An arginine on one of the target's strands offers a binder several kinds of partner at once: a charged tip, a long aliphatic stem and a stretch of backbone. It belongs to a bacterial protein of the nuclear transport factor 2 family, approached here by a 65-residue, three-helix minibinder. All structures and binding effects described are predicted by computation, and none is measured at the bench.

Target sequence: MPQHNPREASQQLLDWNRRHLTAHGPLDEAAIAEVFASQFTVKANGRLHPANHRNYLEFLENFRRDIRQIDYDIHETVAEGDNAVLAITAHVTRLNADVDRFEAMLMLSFDQEGLVTLWHEVYVRS

Starting binder: MSESFEDFFDGGGFSPDEILDALDEMFEEMVGSGLSSKRLYRLFLRMKRKILEAKFEEELDELYS

Computed backbone of the complex, before any changes:
């Protein structure tokens, strides 16, 4: 039976990000399909974009092109039903060795198979 | 007329008001979904305070630029 624990799914998603959101990491639609539903919603700082595996791949390729490594500090996770909210600090190491720090609230929703249907973040650079 | 994700987020200059509105929206969604804790609420308030402080610093720089 598939695992539907949103707390564990959130941890798996952040692990997925660490593996795939680097310039030299592997990434294709099949990798995205491992954790994201075929249709999902991305919201960032109030701006909403409908997503599928193809357009999200296009986004992630550009997003990750200068990233060497991402590390997360998770300050709190609250999970209920098919939803989770995480308060995190993300440390993004760039290819030039600069480190960008982001504070974020990340709200996630999952379907019955544990795939992401909503990625809703509010973030600031700190 | 399709639009890439990059174009959607390419305007990386989110205003503090835009971010504050988004934070309030997420908070309402969290409460409506039963997703809250005292610590999470405190962290939301801390983030809101940081955004307000950044906004005030930006306004101050404009006055003296």

Each candidate makes substitutions in the binder and is compared with the parent, the best design up to that point.

## Candidate 1

How does Arg39→Phe + Met47→Tyr fare in helix 3? Arg39 hydrogen-bonds to the backbone of target His75 and leans on Glu76, while Met47 lies across target Met105, Val122, Tyr123 and Val124.

Predicted binding is sharply reduced. Phe39 finds no lasting partner, and Tyr47 retains only target Met105. Rigid rings may be poor replacements for these flexible chains, though either substitution could be responsible.

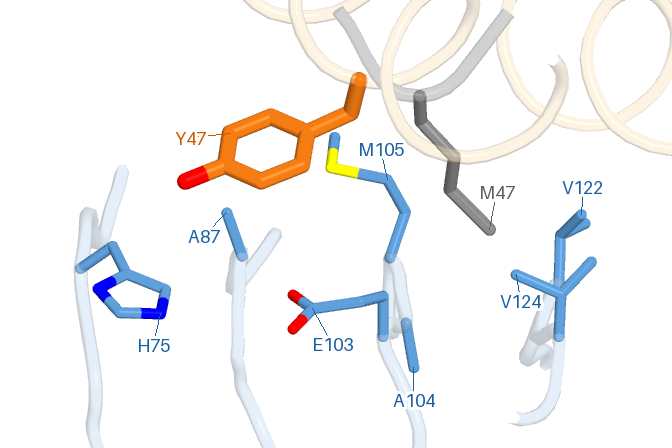
Met47→Tyr near target Met105, Val122 and Val124, with the old side chain gray, the new one orange and target residues blue. In every panel, a dashed line is a polar contact in that particular model; the description keeps to bonds found in a majority of the models.

## Candidate 2

What comes of Arg39→Lys + Leu43→Ile? Arg39 meets target His75 and Glu76, and Leu43, a turn along helix 3, rests on target His75 and Ala87.

Predicted binding is essentially unchanged, and the parent stays. Lys39 forms a salt bridge with target Glu76, while Ile43 touches target Glu76, Ala87 and Met105. Preserving charge at one position and hydrophobicity at the other probably makes the exchange easy.

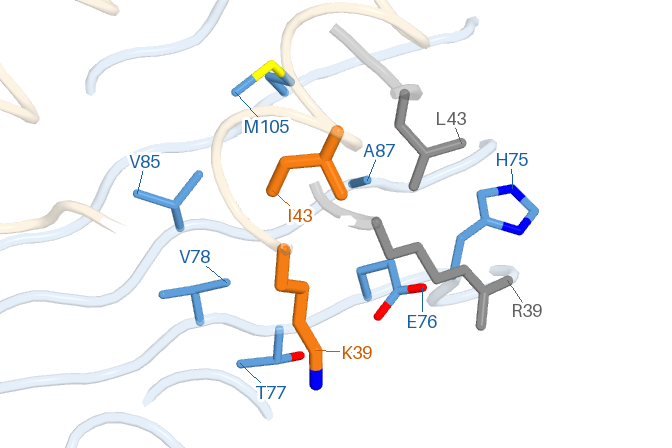
Arg39→Lys + Leu43→Ile beside target His75, Glu76, Ala87 and Met105.

## Candidate 3

Does Met26→Lys + Leu35→Phe alter the fit? Met26, in helix 2, covers target Met105, Met107 and His120 through Val122. Leu35, in the following loop, contacts target Val78 through Glu80, Asn83 and Val85.

The candidate is far inferior by the computed score. Lys26 keeps most of its neighbors and hydrogen-bonds to the backbone of target His120, while Phe35 loses target Ala79. Placing a charge against two methionines is a plausible cost, but the bulkier ring could also contribute.

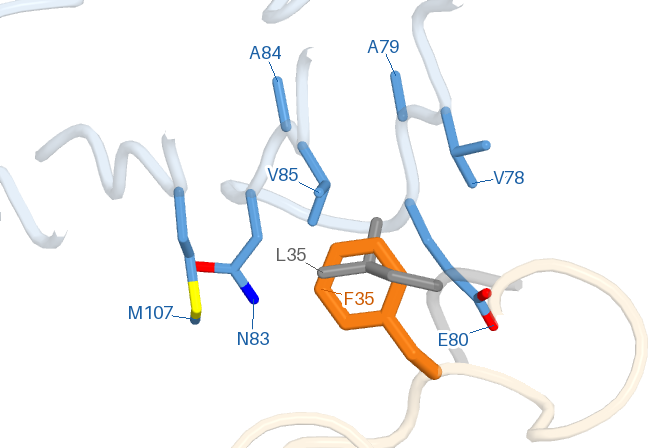
Leu35→Phe among target Val78, Ala79, Glu80, Asn83 and Val85.

## Candidate 4

What does Phe8→Leu + Gly11→Pro do? Phe8, in helix 1, rests against target Arg47, which Gly11 in the next loop only grazes.

Predicted binding is improved, and this candidate becomes the parent. Leu8 contacts target Val42, Ala44, Arg47 and Leu48, and Pro11 meets target Phe102. The backbones of binder Leu8 and Asp10 hydrogen-bond to target Tyr123, and that of binder Gly13 to target Arg47. A smaller side chain and a stiffer loop may together seat this segment more closely.

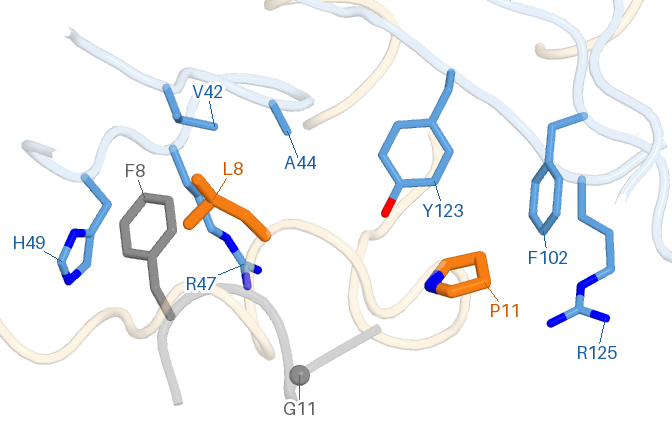
Phe8→Leu + Gly11→Pro near target Val42, Arg47, Phe102 and Tyr123, with the old binder overlaid on the new pose.

## Candidate 5

Where does Gly13→Ala + Met26→Leu lead? Gly13 makes the loop's backbone hydrogen bond to target Arg47, and Met26 occupies the patch around target Met105 and Val122.

Predicted binding holds about level, so neither substitution is kept. Ala13 preserves the hydrogen bond, and Leu26 keeps all of methionine's partners except target Glu121. An uncharged chain of similar size seems sufficient at 26.

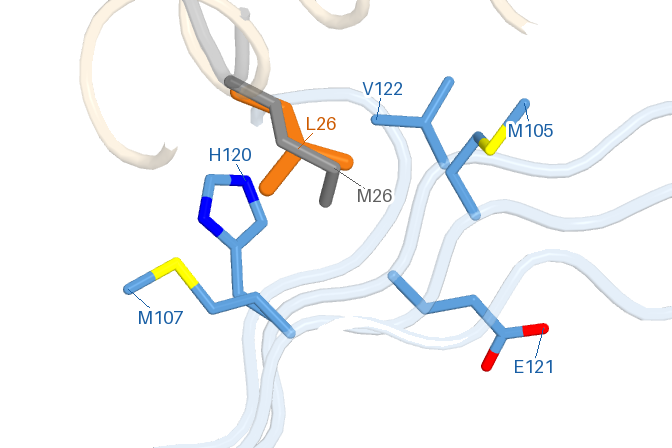
Met26→Leu against target Met105, Met107, His120 and Val122.

## Candidate 6

How does the design respond to Pro11→Arg + Glu29→Gln? Pro11 touches target Phe102, while Glu29, in helix 2, lies on target Met107 and hydrogen-bonds to His120.

With this pair, predicted binding is reduced. Arg11 has no stable target contact, and Gln29 keeps target Met107 but drops the hydrogen bond. The loop's lost packing is a likely cost, although this candidate cannot separate the two effects.

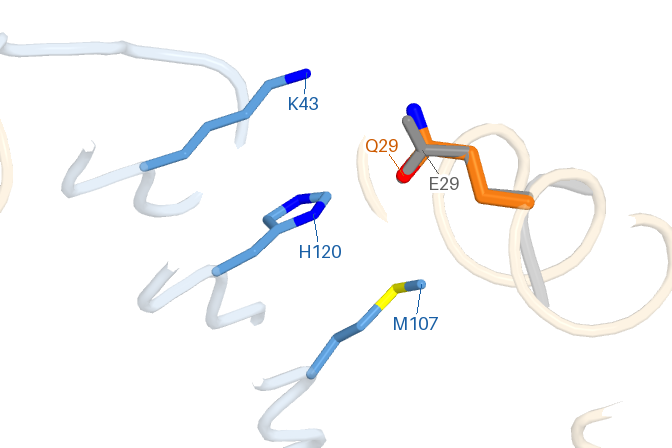
Glu29→Gln beside target Lys43, Met107 and His120.

## Candidate 7

What follows from Ser4→Leu + Phe9→Tyr? Ser4, just before helix 1, brushes target His49, and Phe9, within the helix, sits against target Val42 and Phe59.

The result is inferior by the computed score. Leu4 settles on target His49. Tyr9 leaves target Val42, touches Phe59 and Phe63, and hydrogen-bonds to Trp119 and Glu121. Elsewhere, binder Asp10 and Phe14 lose target Tyr123. Accommodating the hydroxyl may shift the adjoining loop, costing more than the new bonds return.

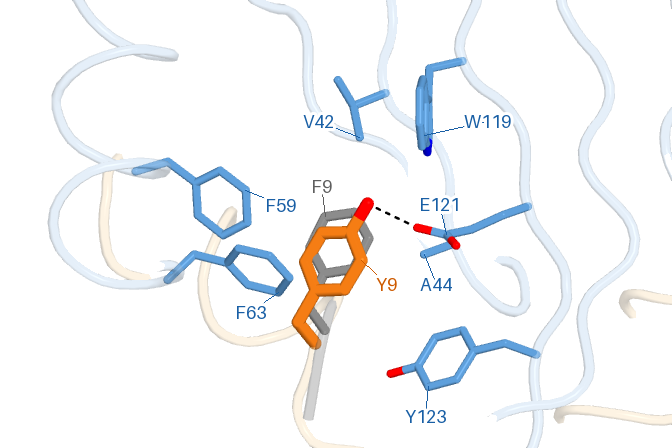
Phe9→Tyr among target Val42, Phe59, Phe63, Trp119 and Glu121.

## Candidate 8

What happens with Pro11→Met + Ile51→Met? Pro11 rests on target Phe102, and Ile51, in helix 3, on target Val124.

Predicted binding is greatly reduced. Met51 spreads over target Ala104, Val122 and Val124, but Met11 holds no partner, and the bond from binder Asp10 to target Tyr123 disappears. A loosened loop may outweigh the added packing, or the longer chain at 51 may itself fit poorly.

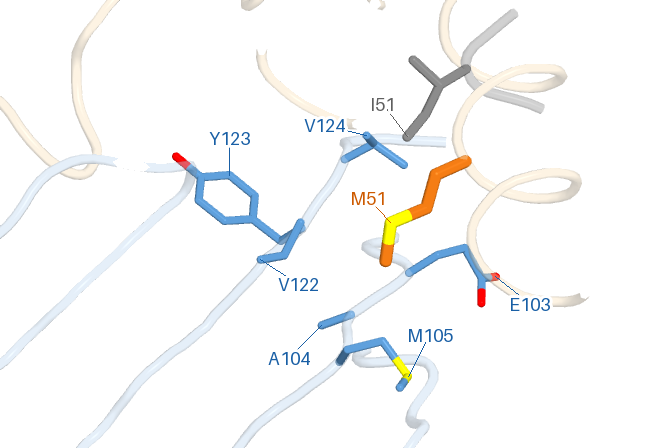
Ile51→Met near target Ala104, Val122 and Val124.

## Candidate 9

What is the effect of two aromatics, Pro11→Phe + Leu43→Tyr? Pro11 contacts target Phe102, while Leu43 contacts target His75 and Ala87.

Predicted binding is about the same, and the parent stands. Phe11 lies against target Tyr123, Val124 and Arg125, and Tyr43 keeps leucine's partners. Binder Asp10 again loses its hydrogen bond, so that bond appears dispensable. Unlike arginine or methionine, the ring at 11 finds a surface of its own, which may compensate.

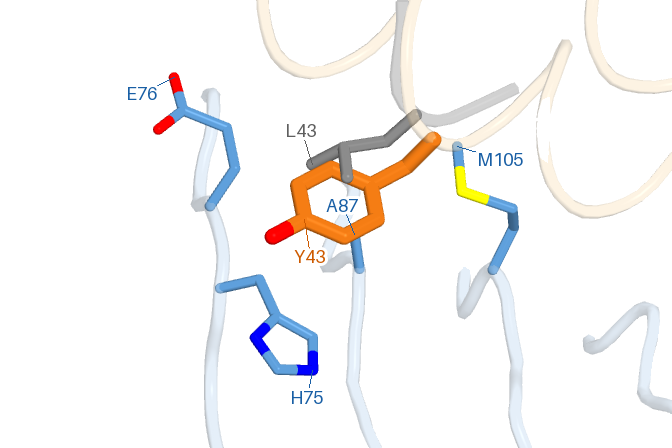
Leu43→Tyr beside target His75 and Ala87.

## Candidate 10

How do the polar replacements Phe14→Ser + Ile19→His behave? Phe14, in the loop, lies against target Asn45, Arg47 and Tyr123. Ile19, in helix 2, meets target Asn45 and Val124.

By the computed score, this candidate is much inferior. Ser14 hardly reaches the target, and binder Leu8 and Asp10 lose their bonds to target Tyr123. His19 keeps both partners and adds a hydrogen bond to target Asn45, which probably cannot repay the loss of hydrophobic bulk.

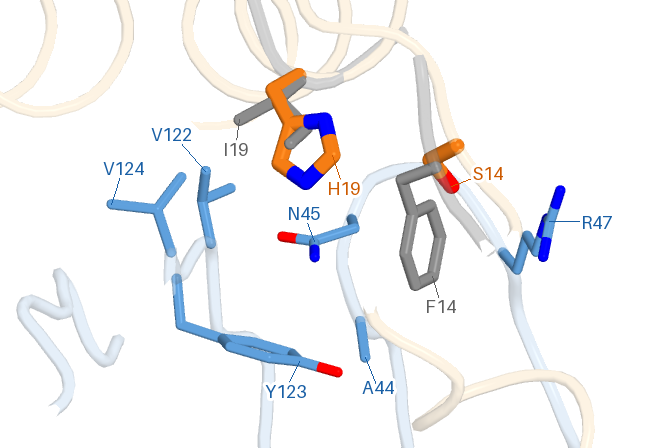
Phe14→Ser + Ile19→His near target Asn45, Arg47, Tyr123 and Val124.

## Candidate 11

What does Leu23→Asn + Met30→Ala bring to helix 2? Leu23 touches target Val122, and Met30 touches target Val85.

Predicted binding is improved, making this the new parent. Asn23 still meets target Val122, while Ala30 only skims target Val85 and Met107. Binder Leu8, Phe9 and Ser33 gain contacts with target Lys43, Glu121 and Asn83, respectively. Less bulk may let the binder settle differently, but the contacts offer no clear explanation.

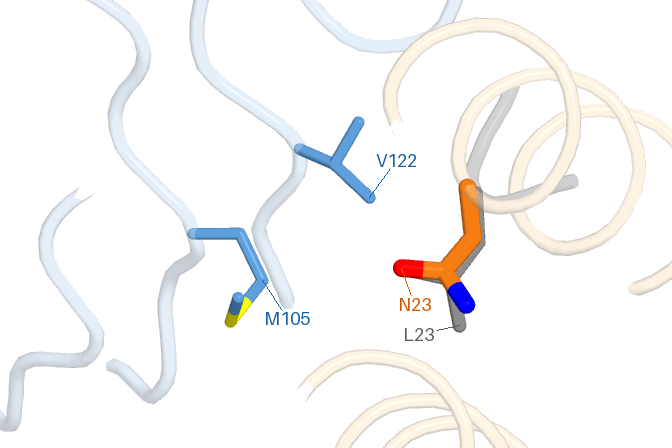
Leu23→Asn beside target Met105 and Val122.

## Candidate 12

How does Met26→Leu + Met47→Leu compare? Both methionines touch target Met105 and Val122, with Met47 also reaching target Glu103, Ala104 and Tyr123.

Predicted binding is effectively unchanged, and both methionines remain. Leu26 keeps every partner, while Leu47 gives up target Ala104 and Tyr123. This patch appears to accept either aliphatic chain, in contrast to the earlier pairs containing Lys26 or Tyr47.

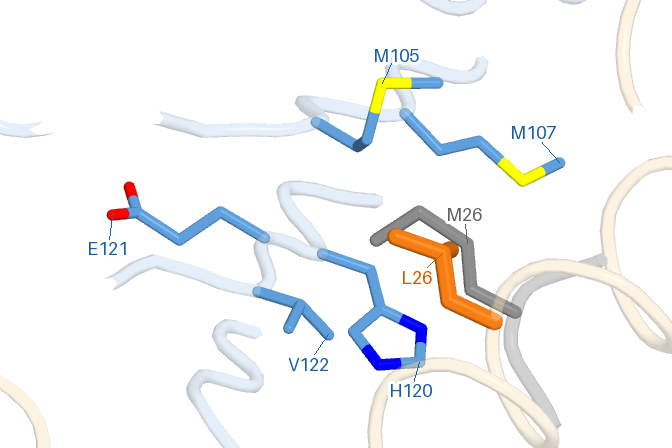
Met26→Leu over target Met105, Met107, His120, Glu121 and Val122.

## Candidate 13

What results from Gly13→Ala + Phe44→Tyr? The backbone of Gly13 bonds to target Arg47, and Phe44, in helix 3, contacts target Val85 and Met105.

There is no clear change in predicted binding, so the parent is retained. Ala13 again preserves the bond, while Tyr44 makes only glancing contact with target Met105. Neighboring binder Leu43 picks up target Ala87 and Met105, perhaps making up the difference.

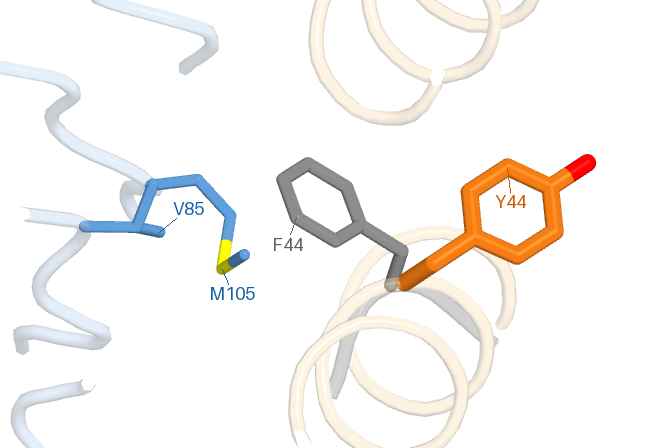
Phe44→Tyr near target Val85 and Met105.

## Candidate 14

What if two acids are removed, with Glu3→Gly + Glu29→Ala? Glu3, near the N-terminus, skims target Leu48 and His49. Glu29 forms a salt bridge with target Lys43, hydrogen-bonds to His120 and touches Met107.

The candidate ties with the parent by the computed score and is not adopted. Gly3 stays peripheral, and Ala29 keeps only target Met107. The polar bonds at 29 apparently add little, which points toward Arg11 as the cost in candidate 6.

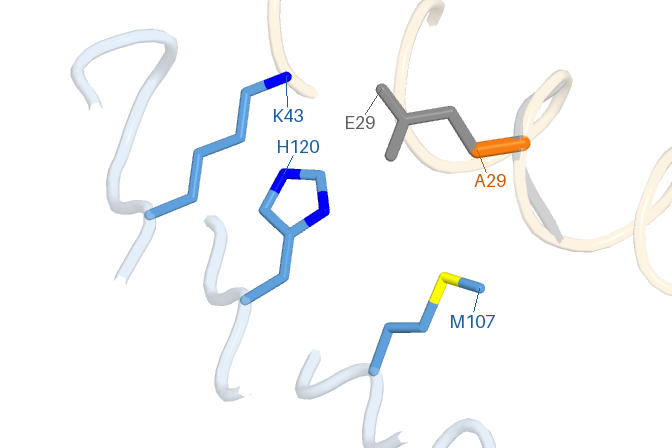
Glu29→Ala near target Lys43, Met107 and His120.

## Candidate 15

How does Phe14→Tyr + Asn23→Leu turn out? Phe14 contacts target Asn45, Arg47 and Tyr123, while Asn23, reverting here to its starting residue, contacts target Val122.

Predicted binding stays roughly where it is, as does the parent. Tyr14 keeps its partners and hydrogen-bonds to the backbone of target Ala44, and Leu23 adds target Met105. Either ring seems to serve at 14. The reversion hints that Ala30 matters more than Asn23 in candidate 11, though Tyr14 could mask a loss.

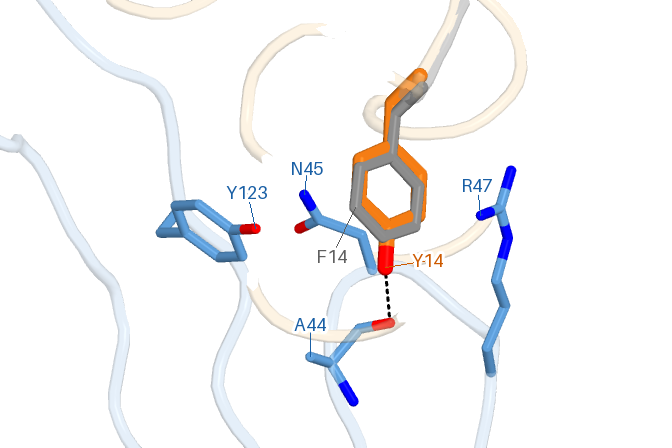
Phe14→Tyr beside target Ala44, Asn45, Arg47 and Tyr123.

## Candidate 16

What does Phe5→Lys + Ile51→Phe change? Phe5, in helix 1, nestles among target Val42, His49, Ala51, Asn55, Tyr56 and Phe59. Ile51 rests on target Val124.

Predicted binding is reduced by a wide margin. Lys5 merely grazes target Phe59, and binder Leu8 slips off target Val42, Lys43 and Arg47. Phe51 extends to target Glu103 through Met105 and Val122. Emptying the aromatic pocket is the likely cost, though crowding at 51 remains possible.

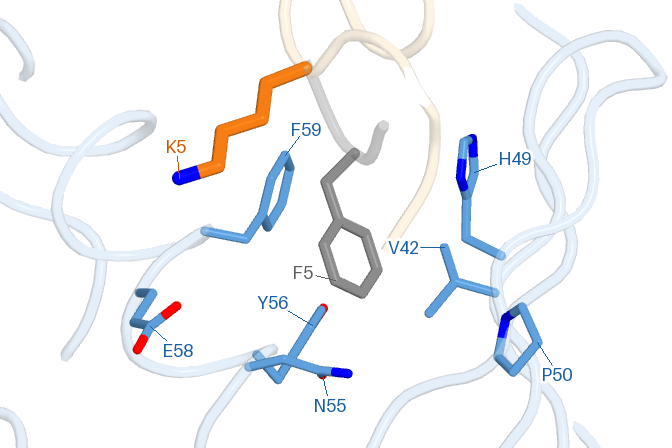
Phe5→Lys near target Val42, His49, Asn55, Tyr56 and Phe59.

## Candidate 17

What do the leucines of Ala22→Leu + Arg39→Leu do? Ala22, in helix 2, touches target Asn45. In this parent, Arg39 hydrogen-bonds to the backbone of target Thr77, leans on Val78 and lies near the like charge of target Arg7.

This pair is inferior by the computed score. Leu22 contacts target Asn45 and Gly46, and Leu39 contacts target Glu76 and Val78 without a hydrogen bond. Together with the phenylalanine and lysine variants, this suggests that 39 prefers a basic chain, though Leu22 could also crowd the target loop.

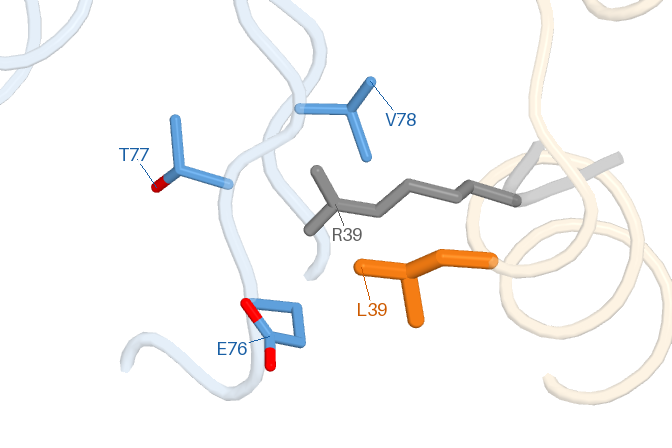
Arg39→Leu beside target Glu76, Thr77 and Val78.

## Candidate 18

Where does Pro11→Lys + Glu18→Tyr leave the design? Pro11 now touches target Phe102 and Arg125, and Glu18, in helix 2, forms a salt bridge with target Arg47.

Here predicted binding is reduced. Lys11 has no persistent contact, and Tyr18 only brushes target Asn45, Gly46 and Arg47. Binder Asp10 and Gly13 lose their backbone bonds. Both the missing charge pair and a less anchored loop may contribute.

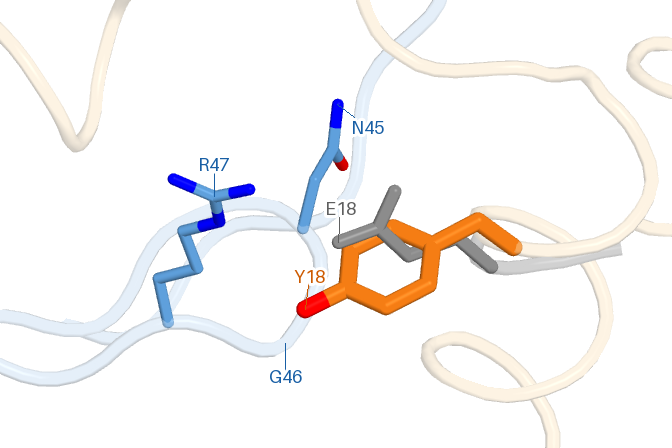
Glu18→Tyr near target Asn45, Gly46 and Arg47.

## Candidate 19

What is the consequence of Phe5→Asn + Ser36→Tyr? Phe5 fills the pocket by target Tyr56 and Phe59, while Ser36, just before helix 3, lightly touches target Val78.

Predicted binding is reduced relative to the parent. Neither new residue keeps a target contact, and binder Pro11 loses target Phe102. Because Ser36 touches so little, the vacated pocket is the likelier cause, as with lysine at 5.

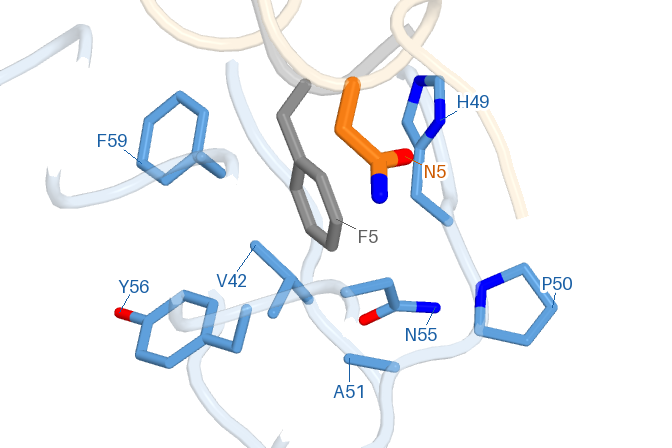
Phe5→Asn near target Val42, His49, Tyr56 and Phe59.

## The resulting design

The best design is candidate 11, carrying Phe8→Leu + Gly11→Pro + Leu23→Asn + Met30→Ala. Its predicted binding is greatly improved over the start, and its interface is modelled with confidence.

Final binder: MSESFEDLFDPGGFSPDEILDANDEMFEEAVGSGLSSKRLYRLFLRMKRKILEAKFEEELDELYS

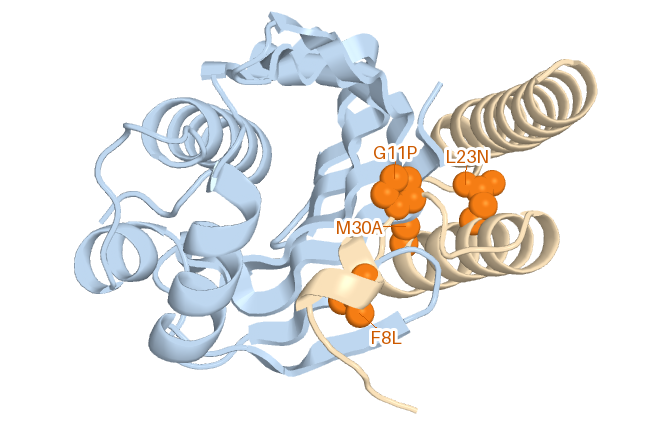
The final complex, with the target pale blue, the binder pale orange and side chains that differ from the start shown as orange spheres.

## What this target wants

Every candidate pairs two substitutions, so single-position preferences are inferences. The predictions favor phenylalanine at binder position 5, in the pocket by target Tyr56 and Phe59, followed by leucine at 8 and phenylalanine at 9 against target Val42. In the loop they favor proline or phenylalanine at 11 and an aromatic ring at 14, with hydrophobic Ile19 and acidic Glu18 nearby, the latter facing target Arg47.

Across the target's strands, the predictions favor methionine or leucine at binder positions 26 and 47, over target Met105 and Val122. They also favor leucine at 35, a basic chain at 39 near target Glu76, isoleucine at 51 and, more tentatively, a small residue at 30. Binder positions 3, 13, 29, 43 and 44 appear to tolerate some variation.

The predictions argue against polar replacements for the rings at 5 and 14, long flexible chains at 11, a charge at 26, hydrophobic residues at 39 and tyrosine at 9 or 47. An extra hydrogen bond or a wider contact patch does not by itself improve predicted binding.